The starting design is an antibody Fv directed at the cold-shock protein CspA from Nocardia.

Target sequence: MPEGSVKWFNIERGFGFIANDDGSDIYVHYTEIPSNRKNEDGYRYLRPEERVEFEIADGENDRLKAIDIRLVN

Starting design: VH: QVQLVQSGAEVKKPGSSVKVSCKASGGDSDFRSTFMSWVRQAPGQGLEWMGGILIVIGTINYAQKFQGRVTITADESTSTAYMELSSLRSEDTAVYYCARHDYYTNEDVWGQGTTVTVSS VL: DIQMTQSPSSVSTSVGDRVTITCRASQDISKLLAWYQQKPGKAPKLLIYDASNLQSGVPSRFSGSGSGTDFTLTISTLQPEDFATYYCQQDDLFTWTFGGGTKVDIK

Co-folded model of the target and the binder:
Amino acid sequence: MPEGSVKWFNIERGFGFIANDDGSDIYVHYTEIPSNRKNEDGYRYLRPEERVEFEIADGENDRLKAIDIRLVN
Amino acid sequence: QVQLVQSGAEVKKPGSSVKVSCKASGGDSDFRSTFMSWVRQAPGQGLEWMGGILIVIGTINYAQKFQGRVTITADESTSTAYMELSSLRSEDTAVYYCARHDYYTNEDVWGQGTTVTVSS
Amino acid sequence: DIQMTQSPSSVSTSVGDRVTITCRASQDISKLLAWYQQKPGKAPKLLIYDASNLQSGVPSRFSGSGSGTDFTLTISTLQPEDFATYYCQQDDLFTWTFGGGTKVDIK
């Protein structure tokens, strides 16, 4: 199960990157963040340094993406 | 800081094509957070978006007005993007800009512009 | 396509005046709106991103507000270097759309 730390996430644009523990950076879209994790404006969010588990999937144009984000204590 | 340097001015005849280059240099940030765009401006007119790409997604989107006449490509080995506009008309006389916005850093960089003049 | 309606198209004004420029989107664009300044012969320069965030190096006399469909750029105390054309821009990560521009000229 891939794990990593959130590198950055742009809340208004709904995307960011996870620093995977294997040393790679993986794209994440807001739709992969748990739907109950929203700020006061209703936007799904991640914070830098948060630990997450995720799956790696193929995105468009031979690019990888993180799916099914889960926060880890 | 990334710099965008565009190819030089061109004078073209109606019915021909033009290909403008935009070379990125000086940056070392993760460019996957960036959106690359082509924007034109006819004399005395406003800014008109032609097409662009969010690098991390990789799919190119074109403004409806230019669909079928514009082709945006890139050569990763030279860090150069290209915009080709075909079937040129006098109304295509404009300055053509490449632009790049980084959604991680909010850095916003424009090329110097390329003047394309279409005349018989 | 999203349409951006910008007003006024021009304003004649004096140094020291307060200038207000508005932009209306044809649909809800949340806060995904930028303001650009352009001087003759130069590329546009980003002033405001995400409706209200001041770009680094832009003077604090510039401010942006709004969300949804109605947005405003304000120059609180116009300076000589502020005579320029201003554009709003919608940016939804896949496309850009510019407003028609507002030319701010000396009276």

Nothing here is measured in a lab: structures and outcomes alike are computed. Numbering runs sequentially along each chain. Binder residues are marked HC (heavy chain) or LC (light chain), and unmarked residues are the target's.

The heavy chain covers a row of exposed aromatic rings on the target's strands. HC S33 and HC Y104 rest against W8, HC Y103 against F15, HC R32 against F17, and HC V56 and HC I57 against Y27. CDR-H2 also hydrogen-bonds to E60, N61 and R63. The light chain gathers around the loop carrying E12 and R13, where LC D50 and LC D91 form salt bridges with R13. This design is the current lead until a variant beats it.

The first variant combines HC S33K and HC G58D. The serine touches W8, and the glycine's backbone hydrogen-bonds to N61. If the binder takes on these swaps, its engagement with the target will likely be severely impaired. The complex cannot be modelled reliably, so the contacts offer no explanation and neither swap can be blamed alone.

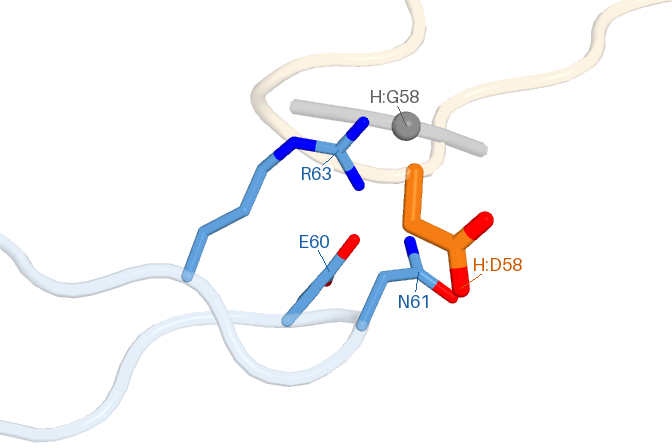
HC G58D laid onto the earlier pose near E60, N61 and R63, with the old side chain gray, the new one orange and target residues blue. In every panel, a dashed line is a polar contact in that particular model; some don't hold up in repeat predictions, and the text doesn't count them.

Next come HC R32S and LC D91E. The arginine lies against F17 and hydrogen-bonds to the backbone of D25, while the aspartate grips R13. For binding, the pair is predicted to be detrimental. No dependable arrangement emerges, though serine may simply be too small to cover F17.

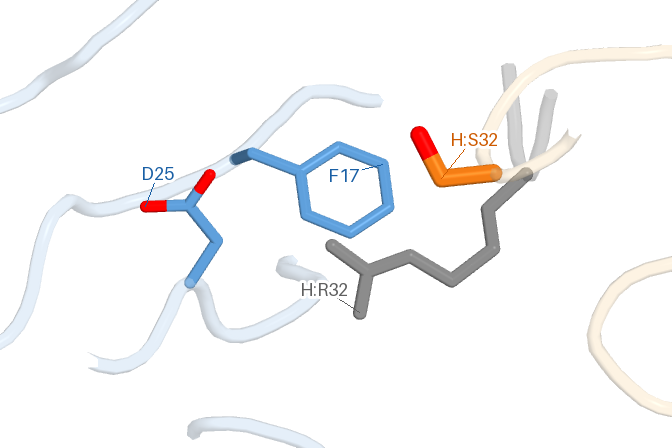
HC R32S laid onto the earlier pose, beside F17 and D25.

HC R32Y with HC S33K changes the CDR-H1 neighbors that touch F17 and W8. Should the binder carry both, its affinity is predicted to rise. The pose shifts: HC Y32 meets F17 and R63, while HC K33 lies along F17 and forms a salt bridge with D25, despite the nearby positive K7. HC D30 also moves away from D25. A ring and a lysine plausibly suit an aromatic patch bordered by an acid. This becomes the current lead, showing that HC S33K can work in different company.

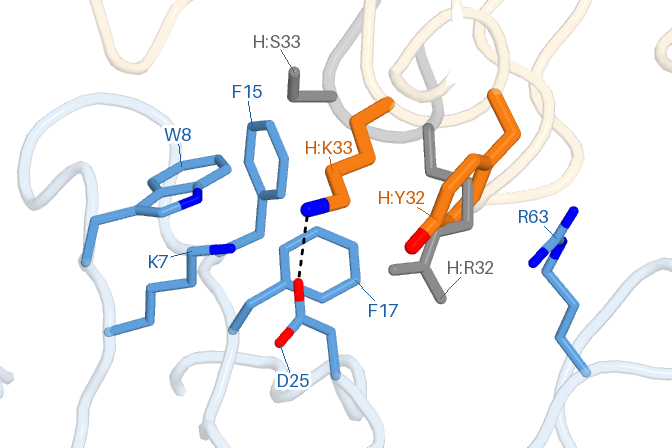
HC R32Y and HC S33K among K7, W8, F15, F17, D25 and R63.

Another variant pairs HC Y103W with LC D91Q. The tyrosine touches R13 and F15 and makes a backbone hydrogen bond to N10, and the aspartate holds R13 from the light-chain side. This is likely a major setback. The model finds no trustworthy fit, perhaps because two larger side chains crowd R13.

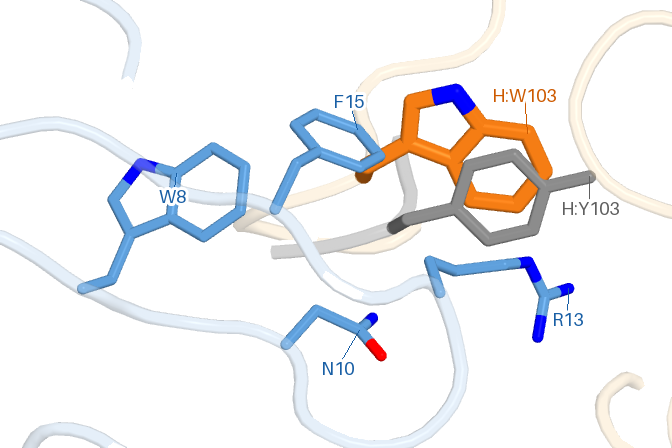
HC Y103W with W8, N10, R13 and F15.

Now HC G58D joins HC Y104E and LC S30N. In the current lead, the glycine grazes E60 and N61, the tyrosine leans on W8, and the serine has no stable partner. With these swaps, engagement will likely be enhanced. HC D58 settles against E60 and N61 despite sharing the charge of E60, HC E104 touches and hydrogen-bonds to W8, and LC N30 hydrogen-bonds to Y43. The new polar contacts may outweigh some packing lost elsewhere, though no swap earns individual credit. All three enter the current lead.

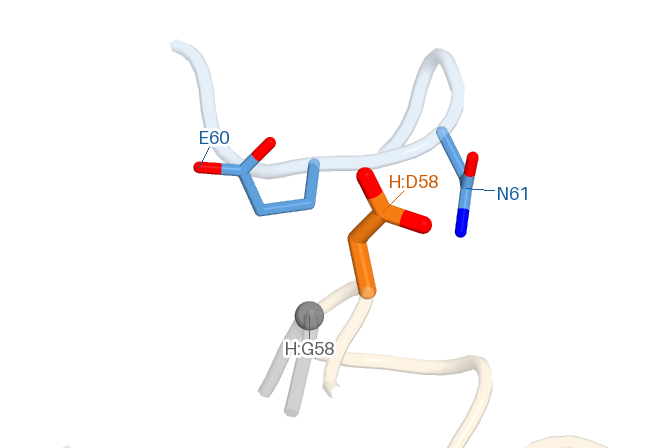
HC G58D next to E60 and N61.

HC Y32Q, HC I55L and LC L32P replace, in turn, the ring against F17 and R63, a residue whose backbone bonds to N61, and a leucine touching E12. For binding, the set is predicted to be highly detrimental. Its placement is uncertain, but losing the ring or forcing proline into CDR-L1 could each be costly.

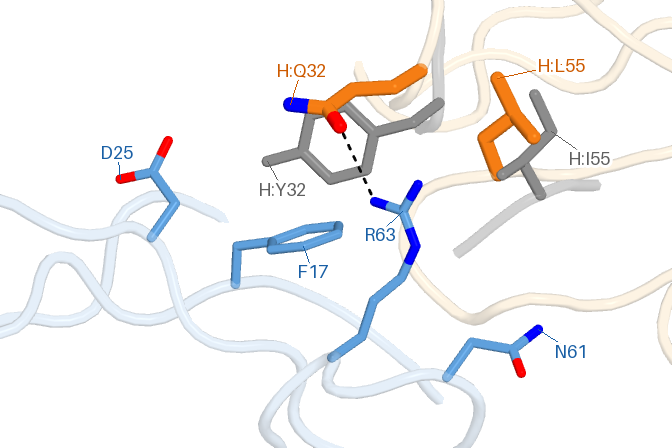
HC Y32Q and HC I55L with F17, D25, N61 and R63.

HC I57M, HC E104M and LC F94I alter the residues meeting Y27, W8 and F15, respectively. Should the binder carry them, its predicted affinity will fall steeply. No reliable complex results. All three replacements are hydrophobic, which suggests that greasiness alone does not satisfy these aromatic rings.

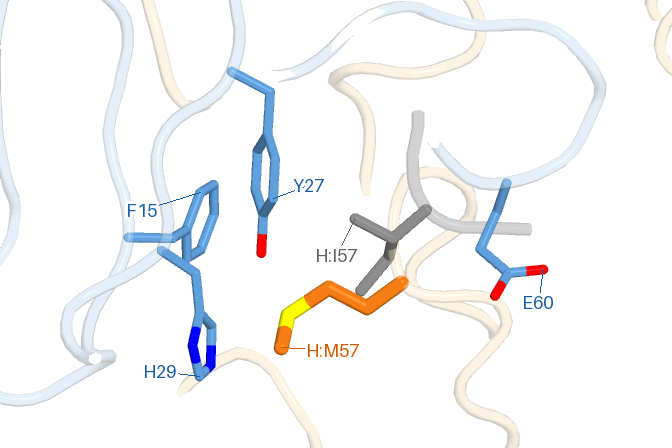
HC I57M near F15, Y27, H29 and E60.

HC Y32R restores the original arginine where tyrosine touches F17 and R63, and LC D91A removes a salt bridge to R13. Together they are likely a serious setback. The model cannot place the binder with confidence. Arginine might repel R63 in the shifted pose, and alanine offers R13 no polar side chain.

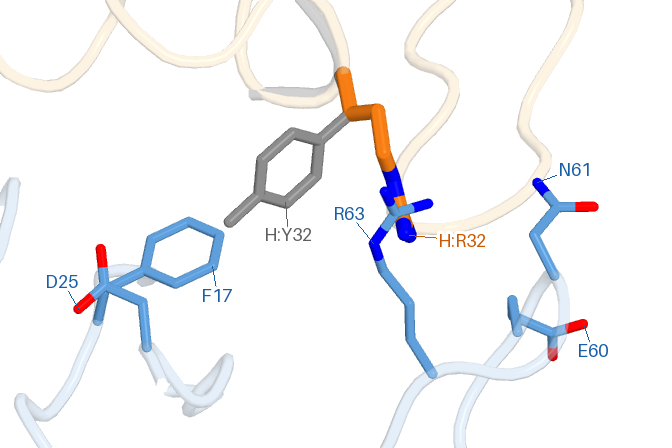
HC Y32R laid onto the earlier pose, near F17, D25, E60, N61 and R63.

HC I55P and LC N30S change residues that hydrogen-bond to N61 and Y43, the former through its backbone. If the binder takes them on, engagement will likely be greatly impaired. Both new residues only brush their partners, and both bonds disappear. Proline lacks a backbone NH and restricts the loop, while the shorter serine may struggle to reach Y43.

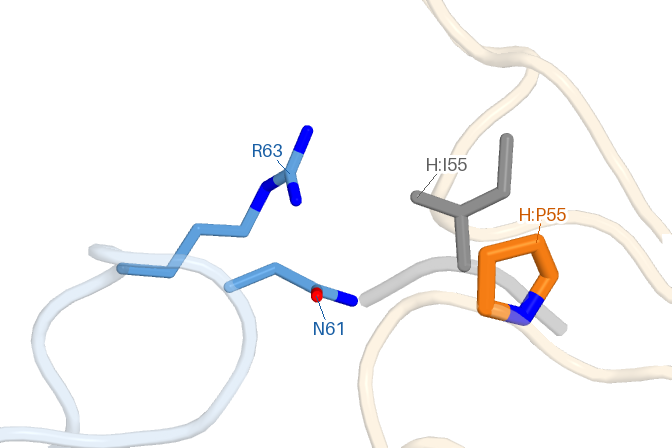
HC I55P beside N61 and R63.

HC E104Y returns tyrosine to the position hydrogen-bonded to W8, alongside LC D50G, which removes an acid bridging to R13 close to E12. For binding, this combination is predicted to be strongly detrimental. The tyrosine touches W8 without the bond, and the glycine makes no lasting contact. LC D91 gains a backbone bond to R13, apparently too little compensation. Since earlier leads carried this tyrosine, the lost salt bridge is the likelier cause, though it is not tested alone.

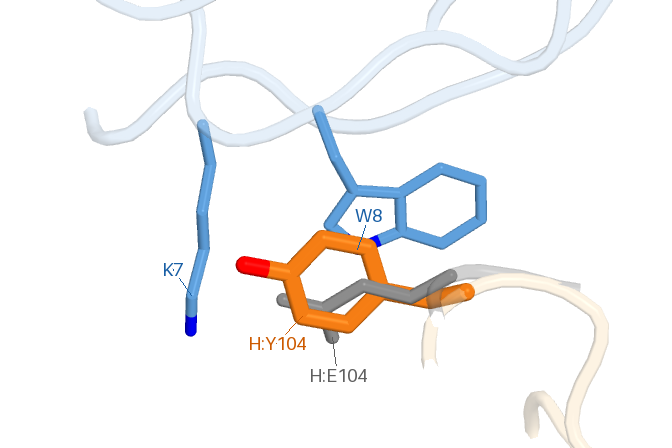
HC E104Y with K7 and W8.

HC Y103L and HC E104M both lie in CDR-H3. Here the tyrosine spans W8, R13 and F15 and bonds to N10, while the glutamate holds W8. Should the binder carry both swaps, its affinity is expected to drop sharply. The modelled arrangement is unreliable, but leucine probably cannot cover as much surface as the ring.

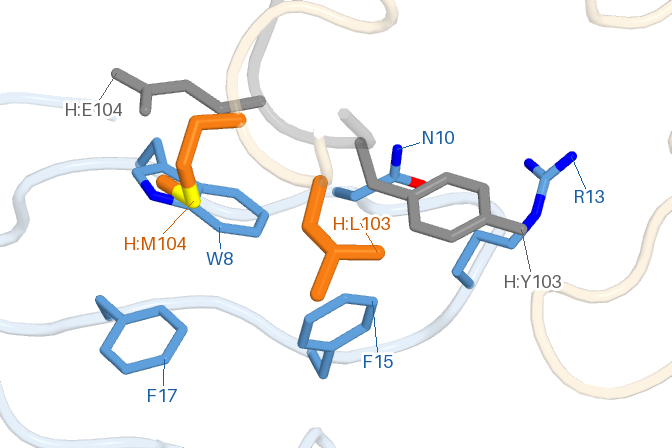
HC Y103L and HC E104M laid onto the earlier pose, near W8, N10, R13, F15 and F17.

HC T105D changes a threonine with no regular target contact, and LC D91N neutralizes an aspartate bridging to R13. The pair is likely a large improvement. LC N91 now hydrogen-bonds to R13, HC D105 still has no steady partner, and HC E104 loses its bond to W8. These contacts do not explain the size of the gain. Asparagine may keep a useful length and polarity while LC D50 supplies the charge, or HC D105 may act indirectly. Both pass into the current lead.

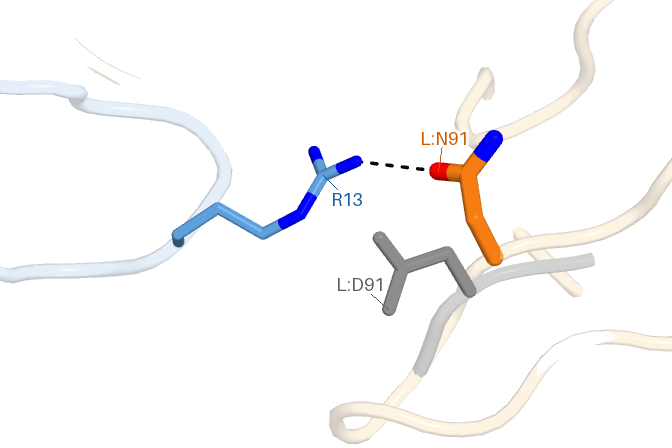
LC D91N beside R13.

HC K33V, HC V56I and HC E104V replace the lysine bridging to D25, the valine against F17 and Y27, and the glutamate on W8. With these swaps, engagement will likely be badly impaired. No convincing fit appears. Valine cannot form the salt bridge to D25, which is one plausible cost among several.

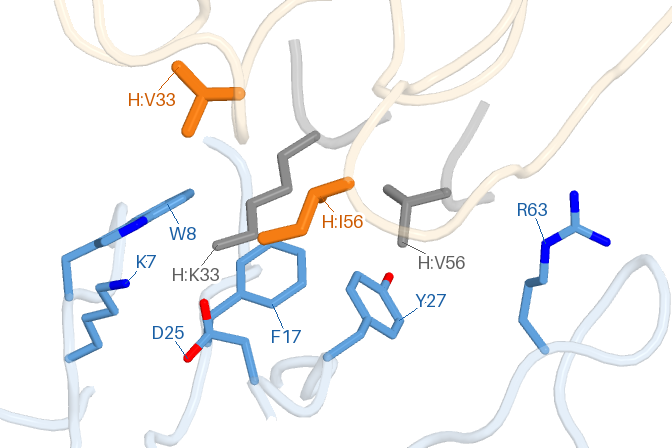
HC K33V and HC V56I with K7, W8, F17, D25, Y27 and R63.

HC Y32G, HC I55V and HC Y103L alter the tyrosine on F17 and R63, the residue bonded to N61, and the tyrosine spanning W8, N10, R13 and F15. For binding, the trio is predicted to be very detrimental. The binder's position is left unresolved, perhaps because two broad aromatic contacts vanish together.

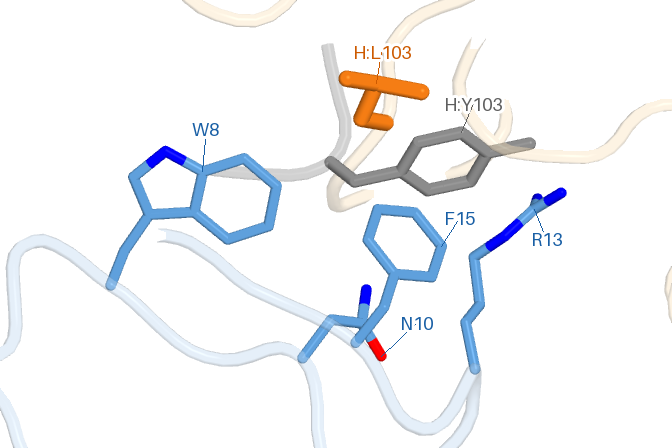
HC Y103L among W8, N10, R13 and F15.

HC Y103M changes that same CDR-H3 tyrosine, while LC L32I reshapes a leucine lying against E12 and R13. Should the binder carry them, its predicted affinity will fall a long way. There is no dependable structure to inspect. Tryptophan, leucine and methionine at HC 103 have all appeared in losing variants, hinting that tyrosine's shape matters, although each came with other swaps.

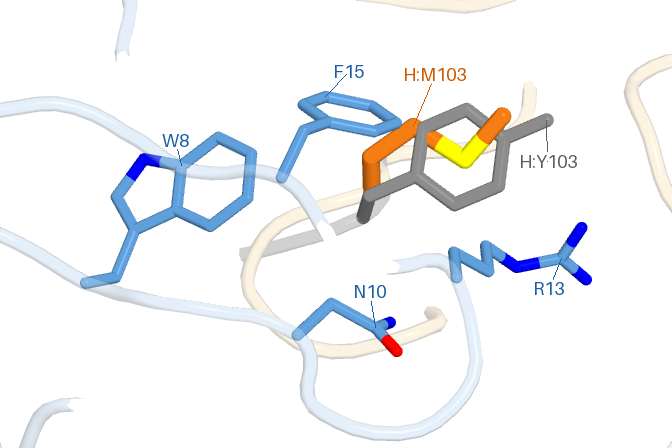
HC Y103M among W8, N10, R13 and F15.

HC L54F and LC F94W enlarge two residues near F15, which the leucine skims and the phenylalanine rests against. This is likely a setback. Yet HC F54 now lies against F15, LC W94 reaches both F15 and R13, and HC E104 regains its bond to W8. The added contacts do not account for the loss, though the larger rings may introduce strain.

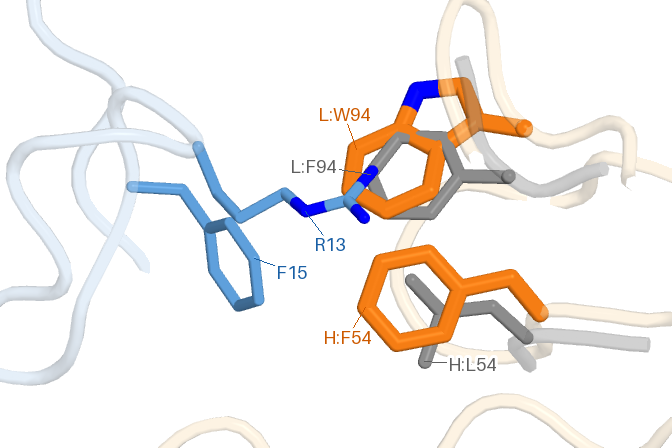
LC F94W and HC L54F around R13 and F15.

LC F94W returns with HC L54I and HC V56Y. The phenylalanine and leucine flank F15, and the valine touches F17 and Y27. If the binder takes on all three, engagement will likely be heavily impaired. HC Y56 keeps the valine's partners, adds R63, and hydrogen-bonds to the target backbone at D25, Y27 and L64. LC W94 stays on F15, but HC I54 drifts clear, HC Y32 loses F17 and HC Y103 loses W8. The bulky newcomer may win its contacts by displacing more valuable ones.

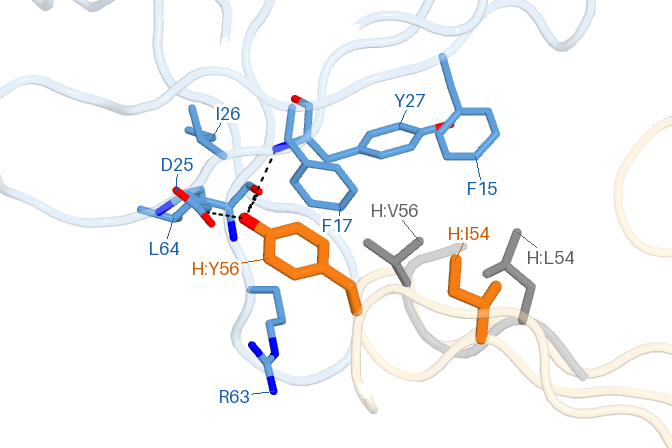
HC V56Y and HC L54I with F15, F17, D25, I26, Y27, R63 and L64.

HC K33Y and HC I55N replace the lysine that touches F17 and pairs with D25, and the isoleucine whose backbone bonds to N61. For binding, they are predicted to be severely detrimental. The model settles on no credible complex. Tyrosine gives up the charge pairing, and asparagine may change how CDR-H2 sits.

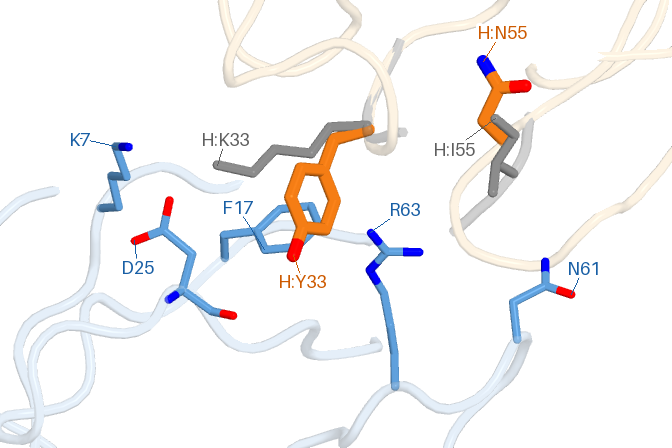
HC K33Y and HC I55N laid onto the earlier pose, near K7, F17, D25, N61 and R63.

The best design overall is the lead that gained HC T105D and LC D91N, and it also carries HC R32Y, HC S33K, HC G58D, HC Y104E and LC S30N. It is predicted to bind far better than the start, with a confidently modelled interface that includes a framework salt bridge from HC E76 to R63.

Final design: VH: QVQLVQSGAEVKKPGSSVKVSCKASGGDSDFYKTFMSWVRQAPGQGLEWMGGILIVIDTINYAQKFQGRVTITADESTSTAYMELSSLRSEDTAVYYCARHDYEDNEDVWGQGTTVTVSS VL: DIQMTQSPSSVSTSVGDRVTITCRASQDINKLLAWYQQKPGKAPKLLIYDASNLQSGVPSRFSGSGSGTDFTLTISTLQPEDFATYYCQQNDLFTWTFGGGTKVDIK

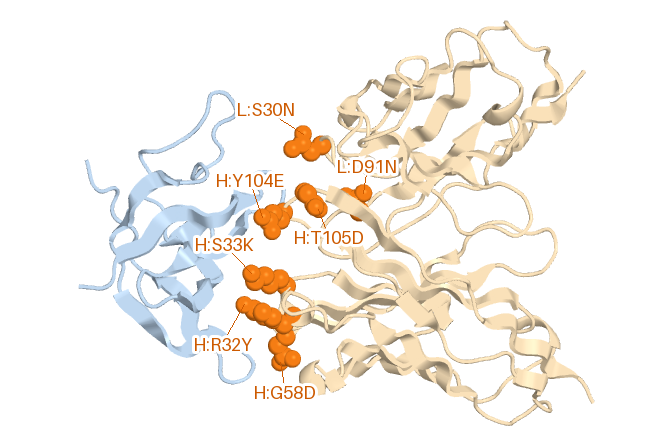
The whole final complex, with the target pale blue, the binder pale orange and side chains that differ from the start as orange spheres.

For this target, the predictions favor closely fitted cover for the aromatic strands, with polar partners around the edges. That means tyrosine at HC 103 across W8, R13 and F15, tyrosine at HC 32 against F17 and R63, and lysine at HC 33 to reach D25. Valine and isoleucine at HC 56 and HC 57 suit Y27, and phenylalanine at LC 94 suits F15. Around the rim, the favored set is isoleucine at HC 55 with its backbone bond to N61, acids at HC 58, HC 104 and HC 105, and asparagine at LC 30 for Y43. R13 is best served by aspartate at LC 50 together with asparagine at LC 91.

The predictions discourage replacing the two tyrosines, removing the charged partners of D25 and R13 at HC 33 and LC 50, putting proline in the contact loops, and adding bulk around F15 or Y27 merely to gain contacts. Because every variant changes several residues, these preferences are best read as combinations that work in this modelled pose.